Target, an AlpA family phage regulatory protein from Rhodobacterales: MQPKQTPTLRLIDRWAVIDRLGISESTLERMMVREVDFPQPRRISSRSIRWLEHEVDAYSRKLETVDYFGEDD

Starting nanobody, numbered sequentially along its chain: EVQLVESGGGLVEAGGSLRLSCVASGLIFGRVDMAWFRQVPGQEREFVSHISRDGSYTYYADSVKGRFTISRDNAKNAMYLQMNELKPDDTAVYYCAAGLIFRSSPTSAGYYLFWGQGTQVTVSS

Predicted complex (target, then binder):
């Protein structure tokens, strides 16, 4: 019987998010305020925001593959 | 398109009060920090006040602390600046600003992605 994994509440900074998602800082900044499903950071001080690692990883896992046979033009 | 529209500016005598409003559209308002900046012609924009996206944290420039109060109503996509005990030195164009640019601090204009057109506040002696 495998032990049950407990999610960590590890906080990661913007560089770790950018690296995990393979995006630019500009893209991160815009996704945060426009995409409903994009993981939202916590403010830990007036100058510092952090993401929950498991929320960022969950976002990556739920992304769908590209549909090459979408609607005809 | 993101739009920020300020209103509530005008002419007021020293010691008076004004309430500025900023209404936002084209973004998810509860996800942006908001700020007021002001500018006198020939000078750089000056930080006035900041409010975090959920309203739990506010910060004021020393020159306005105790006289100005920032607030937001996320249900109305609006931010406000209550300005009391106005002085002639408060005369400026007031700008609403929104967003996060992680490479800057919240008191810097470079922190904010989006800007309004400004509303004039004139305080006569």
């Amino acid at each position: 019987m495998q032990p049950k994994q407990t999610p960590t509440l590890r906080l990661i900074d913007r560089w770790a998010v950018i690296d995990r998602l393979g995006i630019s800082e500009s893209t991160l900044e815009r996704m945060m305020v426009r995409e409903v499903d994009f993981p939202q950071p916590r403010r830990i001080s007036s100058r510092s925001i952090r993401w929950l690692e498991h929320e960022v990883d969950a976002y990556s896992r739920k992304l769908e593959t590209v549909d090459y046979f979408g609607e005809d033009d | 398109e993101v739009q920020l529209v300020e209103s509530g500016g005008g002419l007021v005598e020293a010691g008076g009060s004004l309430r500025l409003s900023c209404v936002a559209s084209g973004l998810i308002f509860g996800r942006v920090d908001m700020a007021w900046f002001r500018q006198v012609p020939g000078q750089e924009r000056e930080f006035v006040s900041h409010i975090s996206r959920d309203g739990s944290y506010t910060y004021y420039a020393d020159s306005v602390k105790g006289r100005f109060t920032i607030s937001r109503d996320n249900a109305k996509n609006a931010m406000y600046l209550q300005m009391n005990e106005l002085k002639p030195d408060d005369t400026a164009v007031y700008y609403c600003a929104a967003g996060l640019i992680f490479r800057s601090s919240p008191t810097s204009a470079g922190y904010y992605l989006f800007w309004g057109q400004g509303t004039q506040v004139t305080v006569s002696s």

All structures and binding effects were computed rather than measured.

## Trial 1

I28Y/D33Y/S52W left the binder's predicted hold on the target far looser, so the starting design remained the reference. In CDR1, I28 had nestled against target V33, R34 and V36, and D33 had formed a salt bridge with target R43, which S52 in CDR2 only grazed. The variant could not be placed reliably; the new aromatic rings may have crowded the interface.

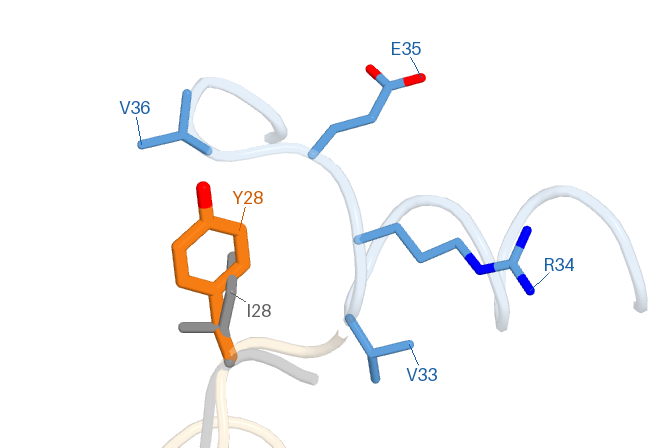
I28Y beside target V33, R34 and V36, with the old side chain gray, the new one orange and target residues blue. The close-ups each come from a single predicted structure, whose polar contacts are dashed; some don't hold up in repeat predictions, and the text doesn't count them.

## Trial 2

Modelling D33S/L100I/R103M suggested poorer binding, and it was dropped. In CDR3, L100 had made little contact, but R103 had paired with target E25 and E29. No dependable pose emerged, though giving up those salt bridges, along with that of D33 to target R43, was a plausible cause.

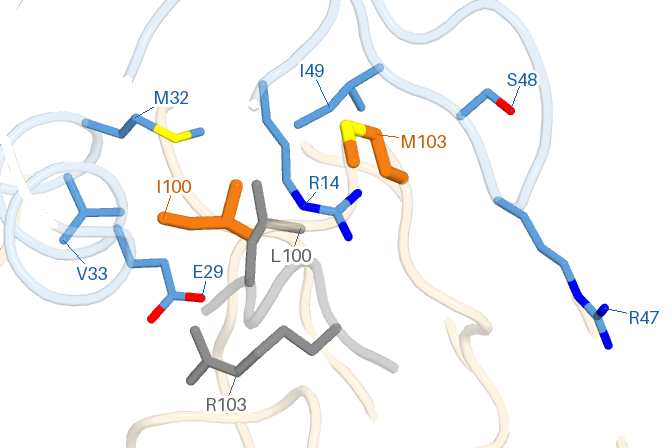
R103M and L100I, laid onto the earlier design's pose, near target R14, E29 and M32.

## Trial 3

L100P/I101D/F102Y, all in CDR3, greatly improved predicted binding and became the reference. P100 rested on target M32 and V33, perhaps also stiffening the loop. Position 101 traded a nonpolar contact with acidic target E29 for a salt bridge with target R43.

Y102 stayed among target R14, L28, E29, M32, I49 and W51, added a hydrogen bond to E25 and made a backbone hydrogen bond with R14 instead of E29. Binder R103 let go of target E25 and gained a backbone hydrogen bond with R43. No single replacement could be credited.

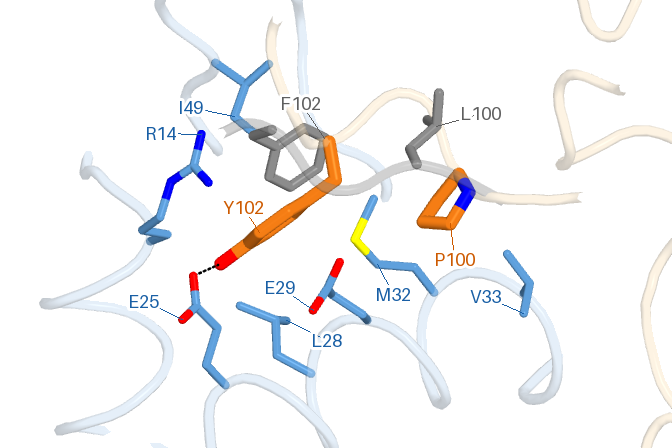
F102Y and L100P near target R14, E25, M32 and V33, with the old binder laid onto the new pose.

## Trial 4

Against the reference, D101Y/R103I/L113Y in CDR3 was predicted to be far worse. Y101 lay against target P41, R43 and I49 but had no charge for a salt bridge, I103 made no lasting contact, and Y102 lost its hydrogen bonds with target R14 and E25. Added packing, including Y113 against target S26, apparently could not make up for these polar losses.

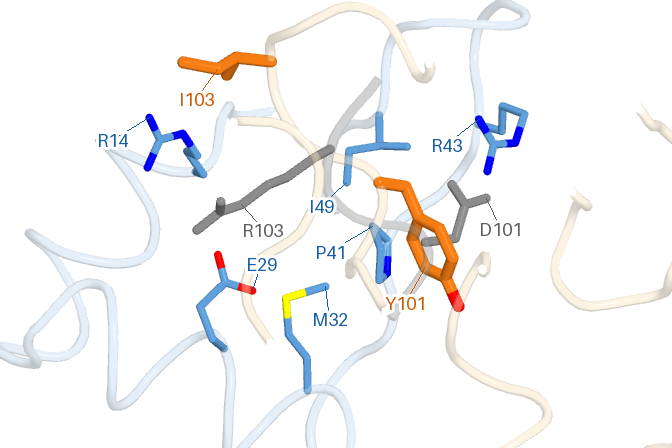
D101Y and R103I with target E29, P41, R43 and I49.

## Trial 5

P100E/D101P/S104A, again in CDR3, made the modelled hold much looser than that of the reference. S104 had only brushed target S46 and R47, so the likelier causes were a carboxylate beside nonpolar target M32 and V33 and removal of the acid paired with R43. There was no trustworthy pose to confirm this.

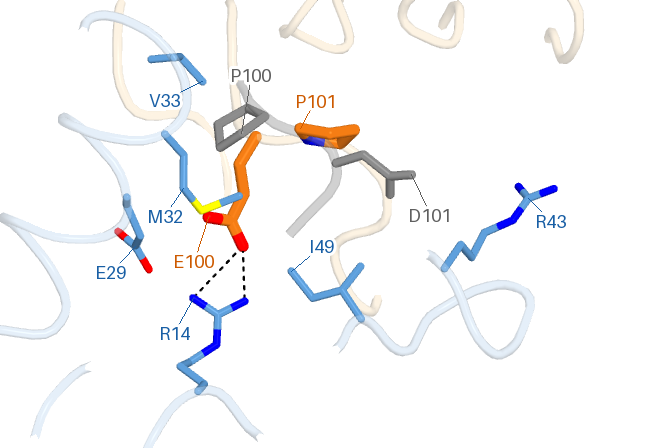
P100E and D101P with target M32, V33 and R43.

## Trial 6

Calculations on L27F/R103K/L113I suggested better binding, and this variant became the reference. In CDR1, F27 leaned on target V33, which leucine had scarcely reached. In CDR3, K103 kept arginine's salt bridge with target E29 and backbone hydrogen bond with R43, while I113 touched target R30 as well as E29. Y102 also gained a backbone hydrogen bond with target R43. Together the replacements probably improved the fit while preserving the charge pairing.

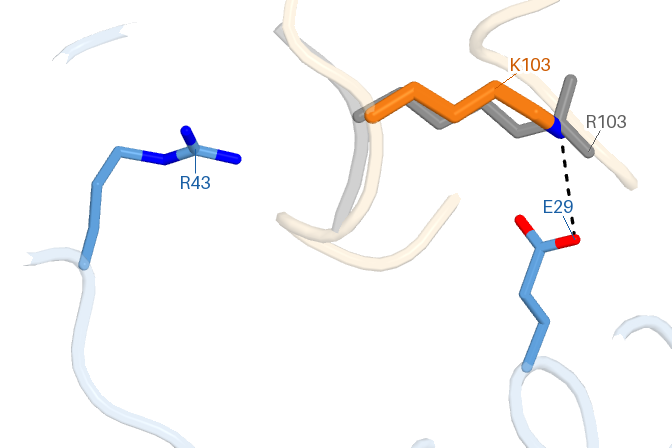
R103K with target E29 and R43.

## Trial 7

F27L/I28T/P100E sharply weakened predicted binding relative to the new reference. F27 and I28 in CDR1 and P100 in CDR3 had all gathered around target V33. The variant's placement was uncertain, but smaller or more polar side chains would be expected to cover that valine less well.

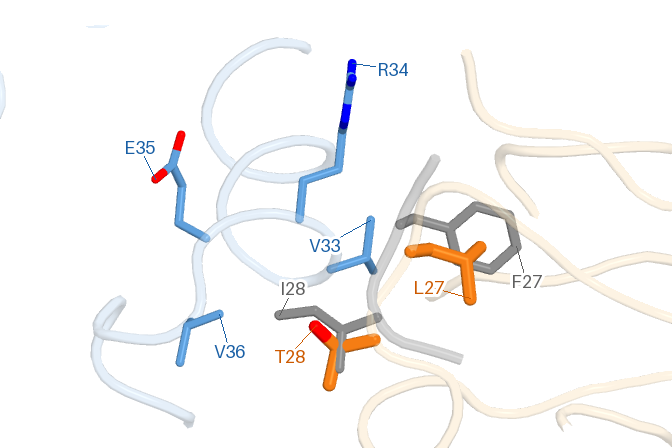
I28T and F27L with target V33, R34 and V36.

## Trial 8

I28L/D101Y/Y102Q came out far worse than the reference in the prediction. L28 preserved isoleucine's CDR1 contacts, which pointed to CDR3 as the likely cause. There, Y101 touched target I49 but lost R43. Q102 hydrogen-bonded to target E29 and retained only I49 from the broad pocket that the tyrosine ring had filled.

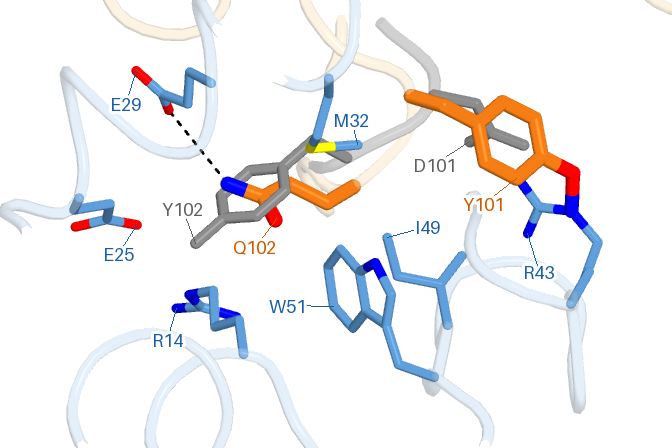
Y102Q and D101Y with target E29, R43, I49 and W51.

## Trial 9

D101P/Y102F/I113L in CDR3 left the computed grip far looser than that of the reference. P101 hardly met the target and formed no salt bridge. F102 kept most of the pocket but lost target I49 and, lacking a hydroxyl, the hydrogen bond to E25. L113 no longer reached target R30. These losses probably added up.

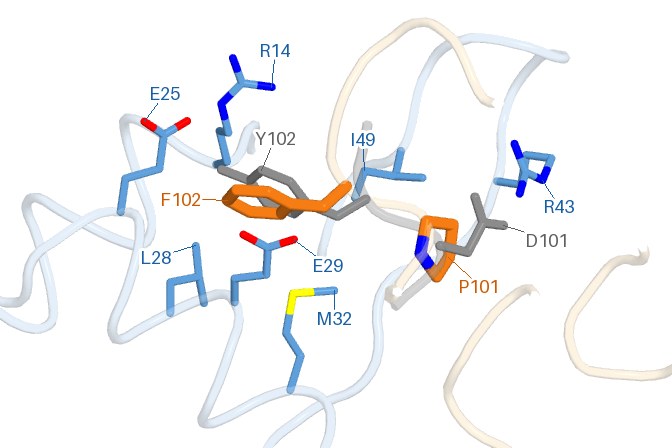
Y102F and D101P with target E25, M32, R43 and I49.

## Trial 10

Modelling P100L/S104A/I113L in CDR3 pointed to much poorer binding than the reference. L100 touched the same target residues as proline, but A104 nearly lost target R47 and L113 lost R30. Nearby, D101 stopped packing against target R43 and Y102 lost its backbone hydrogen bond with R14. The loop may have shifted without proline's constraint.

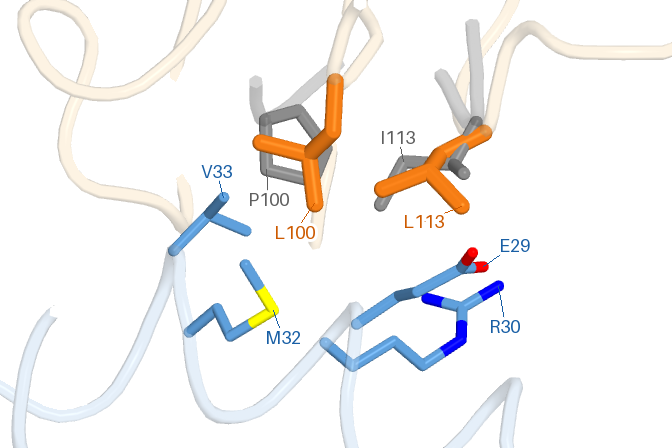
P100L and I113L with target E29, R30, M32 and V33.

## Trial 11

F27A/I113G/F114T was expected to weaken binding greatly compared with the reference. F27 in CDR1 and F114 in CDR3 had both covered target V33, while I113 had lain along target E29 and R30. No reliable pose was found; trimming all three side chains probably removed too much nonpolar surface.

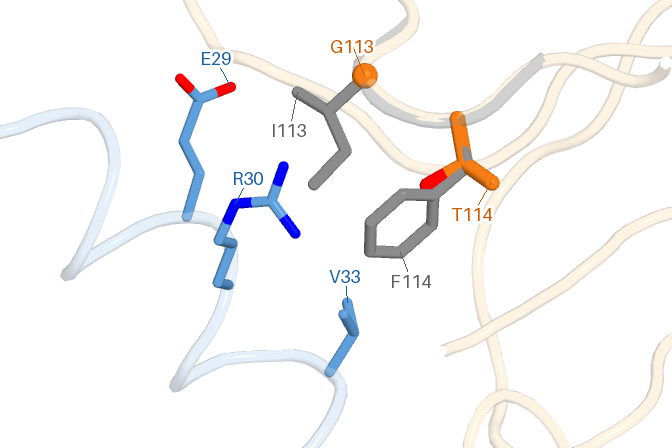
I113G and F114T, laid onto the earlier design's pose, near target E29, R30 and V33.

## Trial 12

Set against the reference, P100L/D101I/K103R in CDR3 was computed to be far worse. These replacements restored starting residues. L100 still met target M32 and V33, but I101 touched E29 instead of pairing with R43. R103 formed salt bridges with target E25 and E29 yet approached the like charge of R14. Y102 lost target R14 and its hydrogen bond to E25, suggesting that its fit depended on its neighbours.

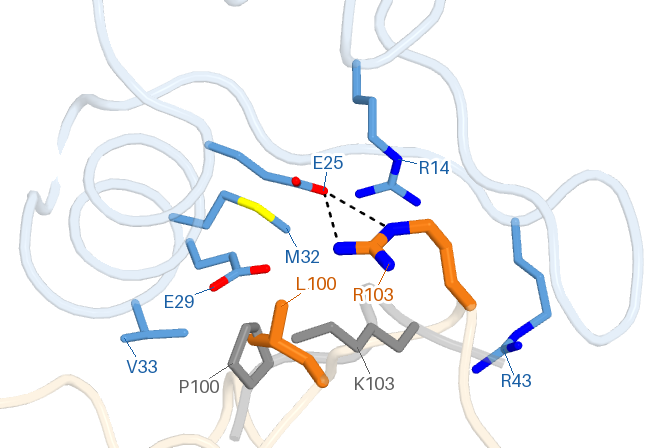
K103R and P100L with target R14, E25, E29 and M32.

## Trial 13

F27W/I28E/I113N left the predicted hold much looser than in the reference. In CDR1, it enlarged the ring beside target V33 and put a charge where I28 had covered target V33 and V36. In CDR3, a polar amide replaced the isoleucine against target E29 and R30. Disrupted nonpolar packing was a reasonable explanation, although the pose remained unresolved.

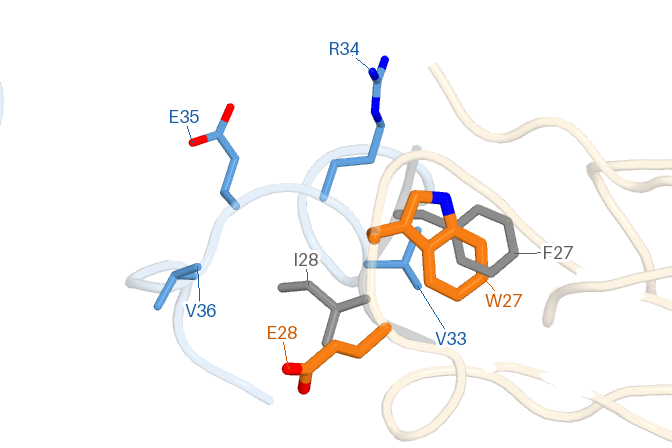
I28E and F27W, laid onto the earlier design's pose, near target V33, E35 and V36.

## Trial 14

Calculations on R31S/P100L/K103I suggested far poorer binding than the reference. R31 in CDR1 had hydrogen-bonded to the backbone of target M32, E35 and V36, a reach that serine probably could not match. CDR3 also lost its proline and the charge paired with target E29. With no credible pose, the new contacts were unknown.

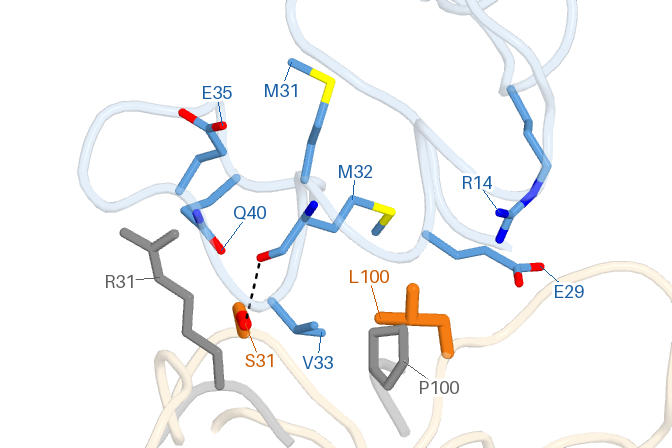
R31S and P100L with target E29, M32, V33, E35 and Q40.

## Trial 15

I28M/Y102H/F114L greatly reduced modelled binding relative to the reference. M28 retained the CDR1 contacts with target V33 and V36. In CDR3, the smaller, more polar H102 made hydrogen bonds with target R14 and E29 but packed against only E29 and M32, and L114 fell away from target V33. An underfilled pocket likely contributed.

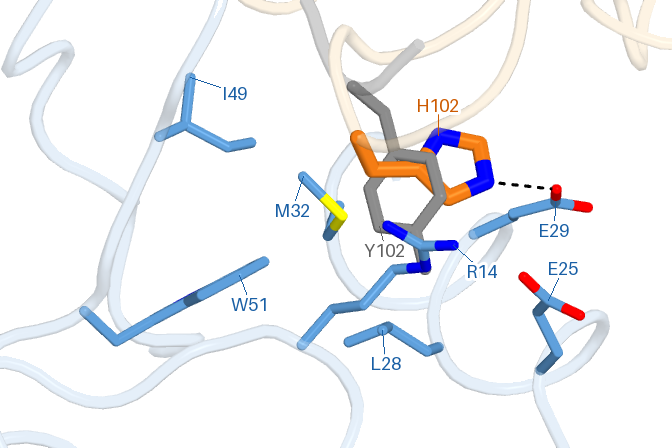
Y102H with target R14, E25, L28, E29, M32, I49 and W51.

## Trial 16

R31K/D101L/S104Y was predicted to be far worse than the reference. In CDR1, lysine kept the charge of R31 but lacked its branched set of hydrogen-bond donors for the target backbone. In CDR3, leucine could not form a salt bridge with target R43, and tyrosine added bulk beside R47. The variant could not be positioned with confidence, so these remained possible causes.

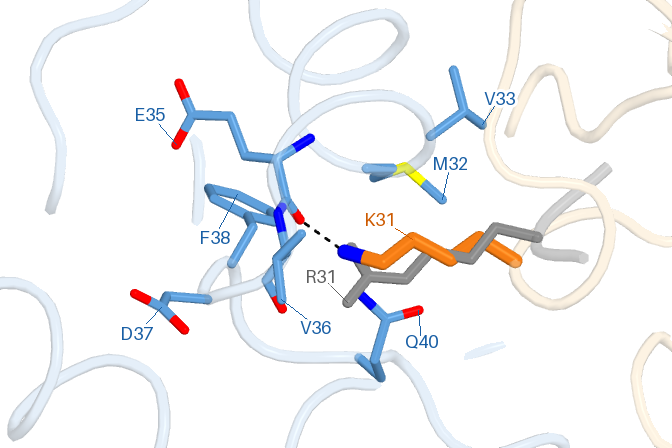
R31K with target M32, E35, V36 and Q40.

## Final design and target preferences

The best design came from trial 6 and carried L27F/L100P/I101D/F102Y/R103K/L113I. It was predicted to bind far better than the start, with moderate confidence in its modelled interface.

Final sequence: EVQLVESGGGLVEAGGSLRLSCVASGFIFGRVDMAWFRQVPGQEREFVSHISRDGSYTYYADSVKGRFTISRDNAKNAMYLQMNELKPDDTAVYYCAAGPDYKSSPTSAGYYIFWGQGTQVTVSS

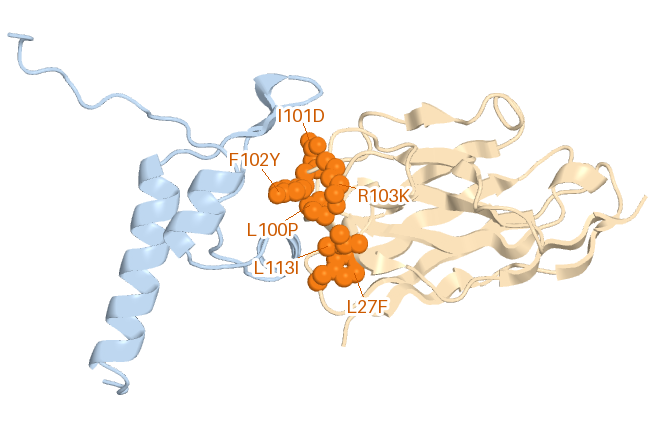
The final complex, with the target pale blue, the binder pale orange and side chains that differ from the start as orange spheres.

Because replacements always came in groups, preferences at single positions were inferred. In CDR3, the predictions favored tyrosine at 102, filling the pocket around target L28, M32, I49 and W51 while hydrogen-bonding to E25. Beside it they favored proline at 100, an acid at 101 for target R43 and a positive side chain at 103 for target E29. Around target V33 they favored hydrophobic F27, I28 and F114, with binder R31 bonding to the nearby target backbone and I113 lying against target E29 and R30.

The predictions disfavored combinations that removed the charge at 101 or 103, put a smaller side chain at 102, replaced R31 or P100, or brought acidic or undersized side chains to the patch around target V33.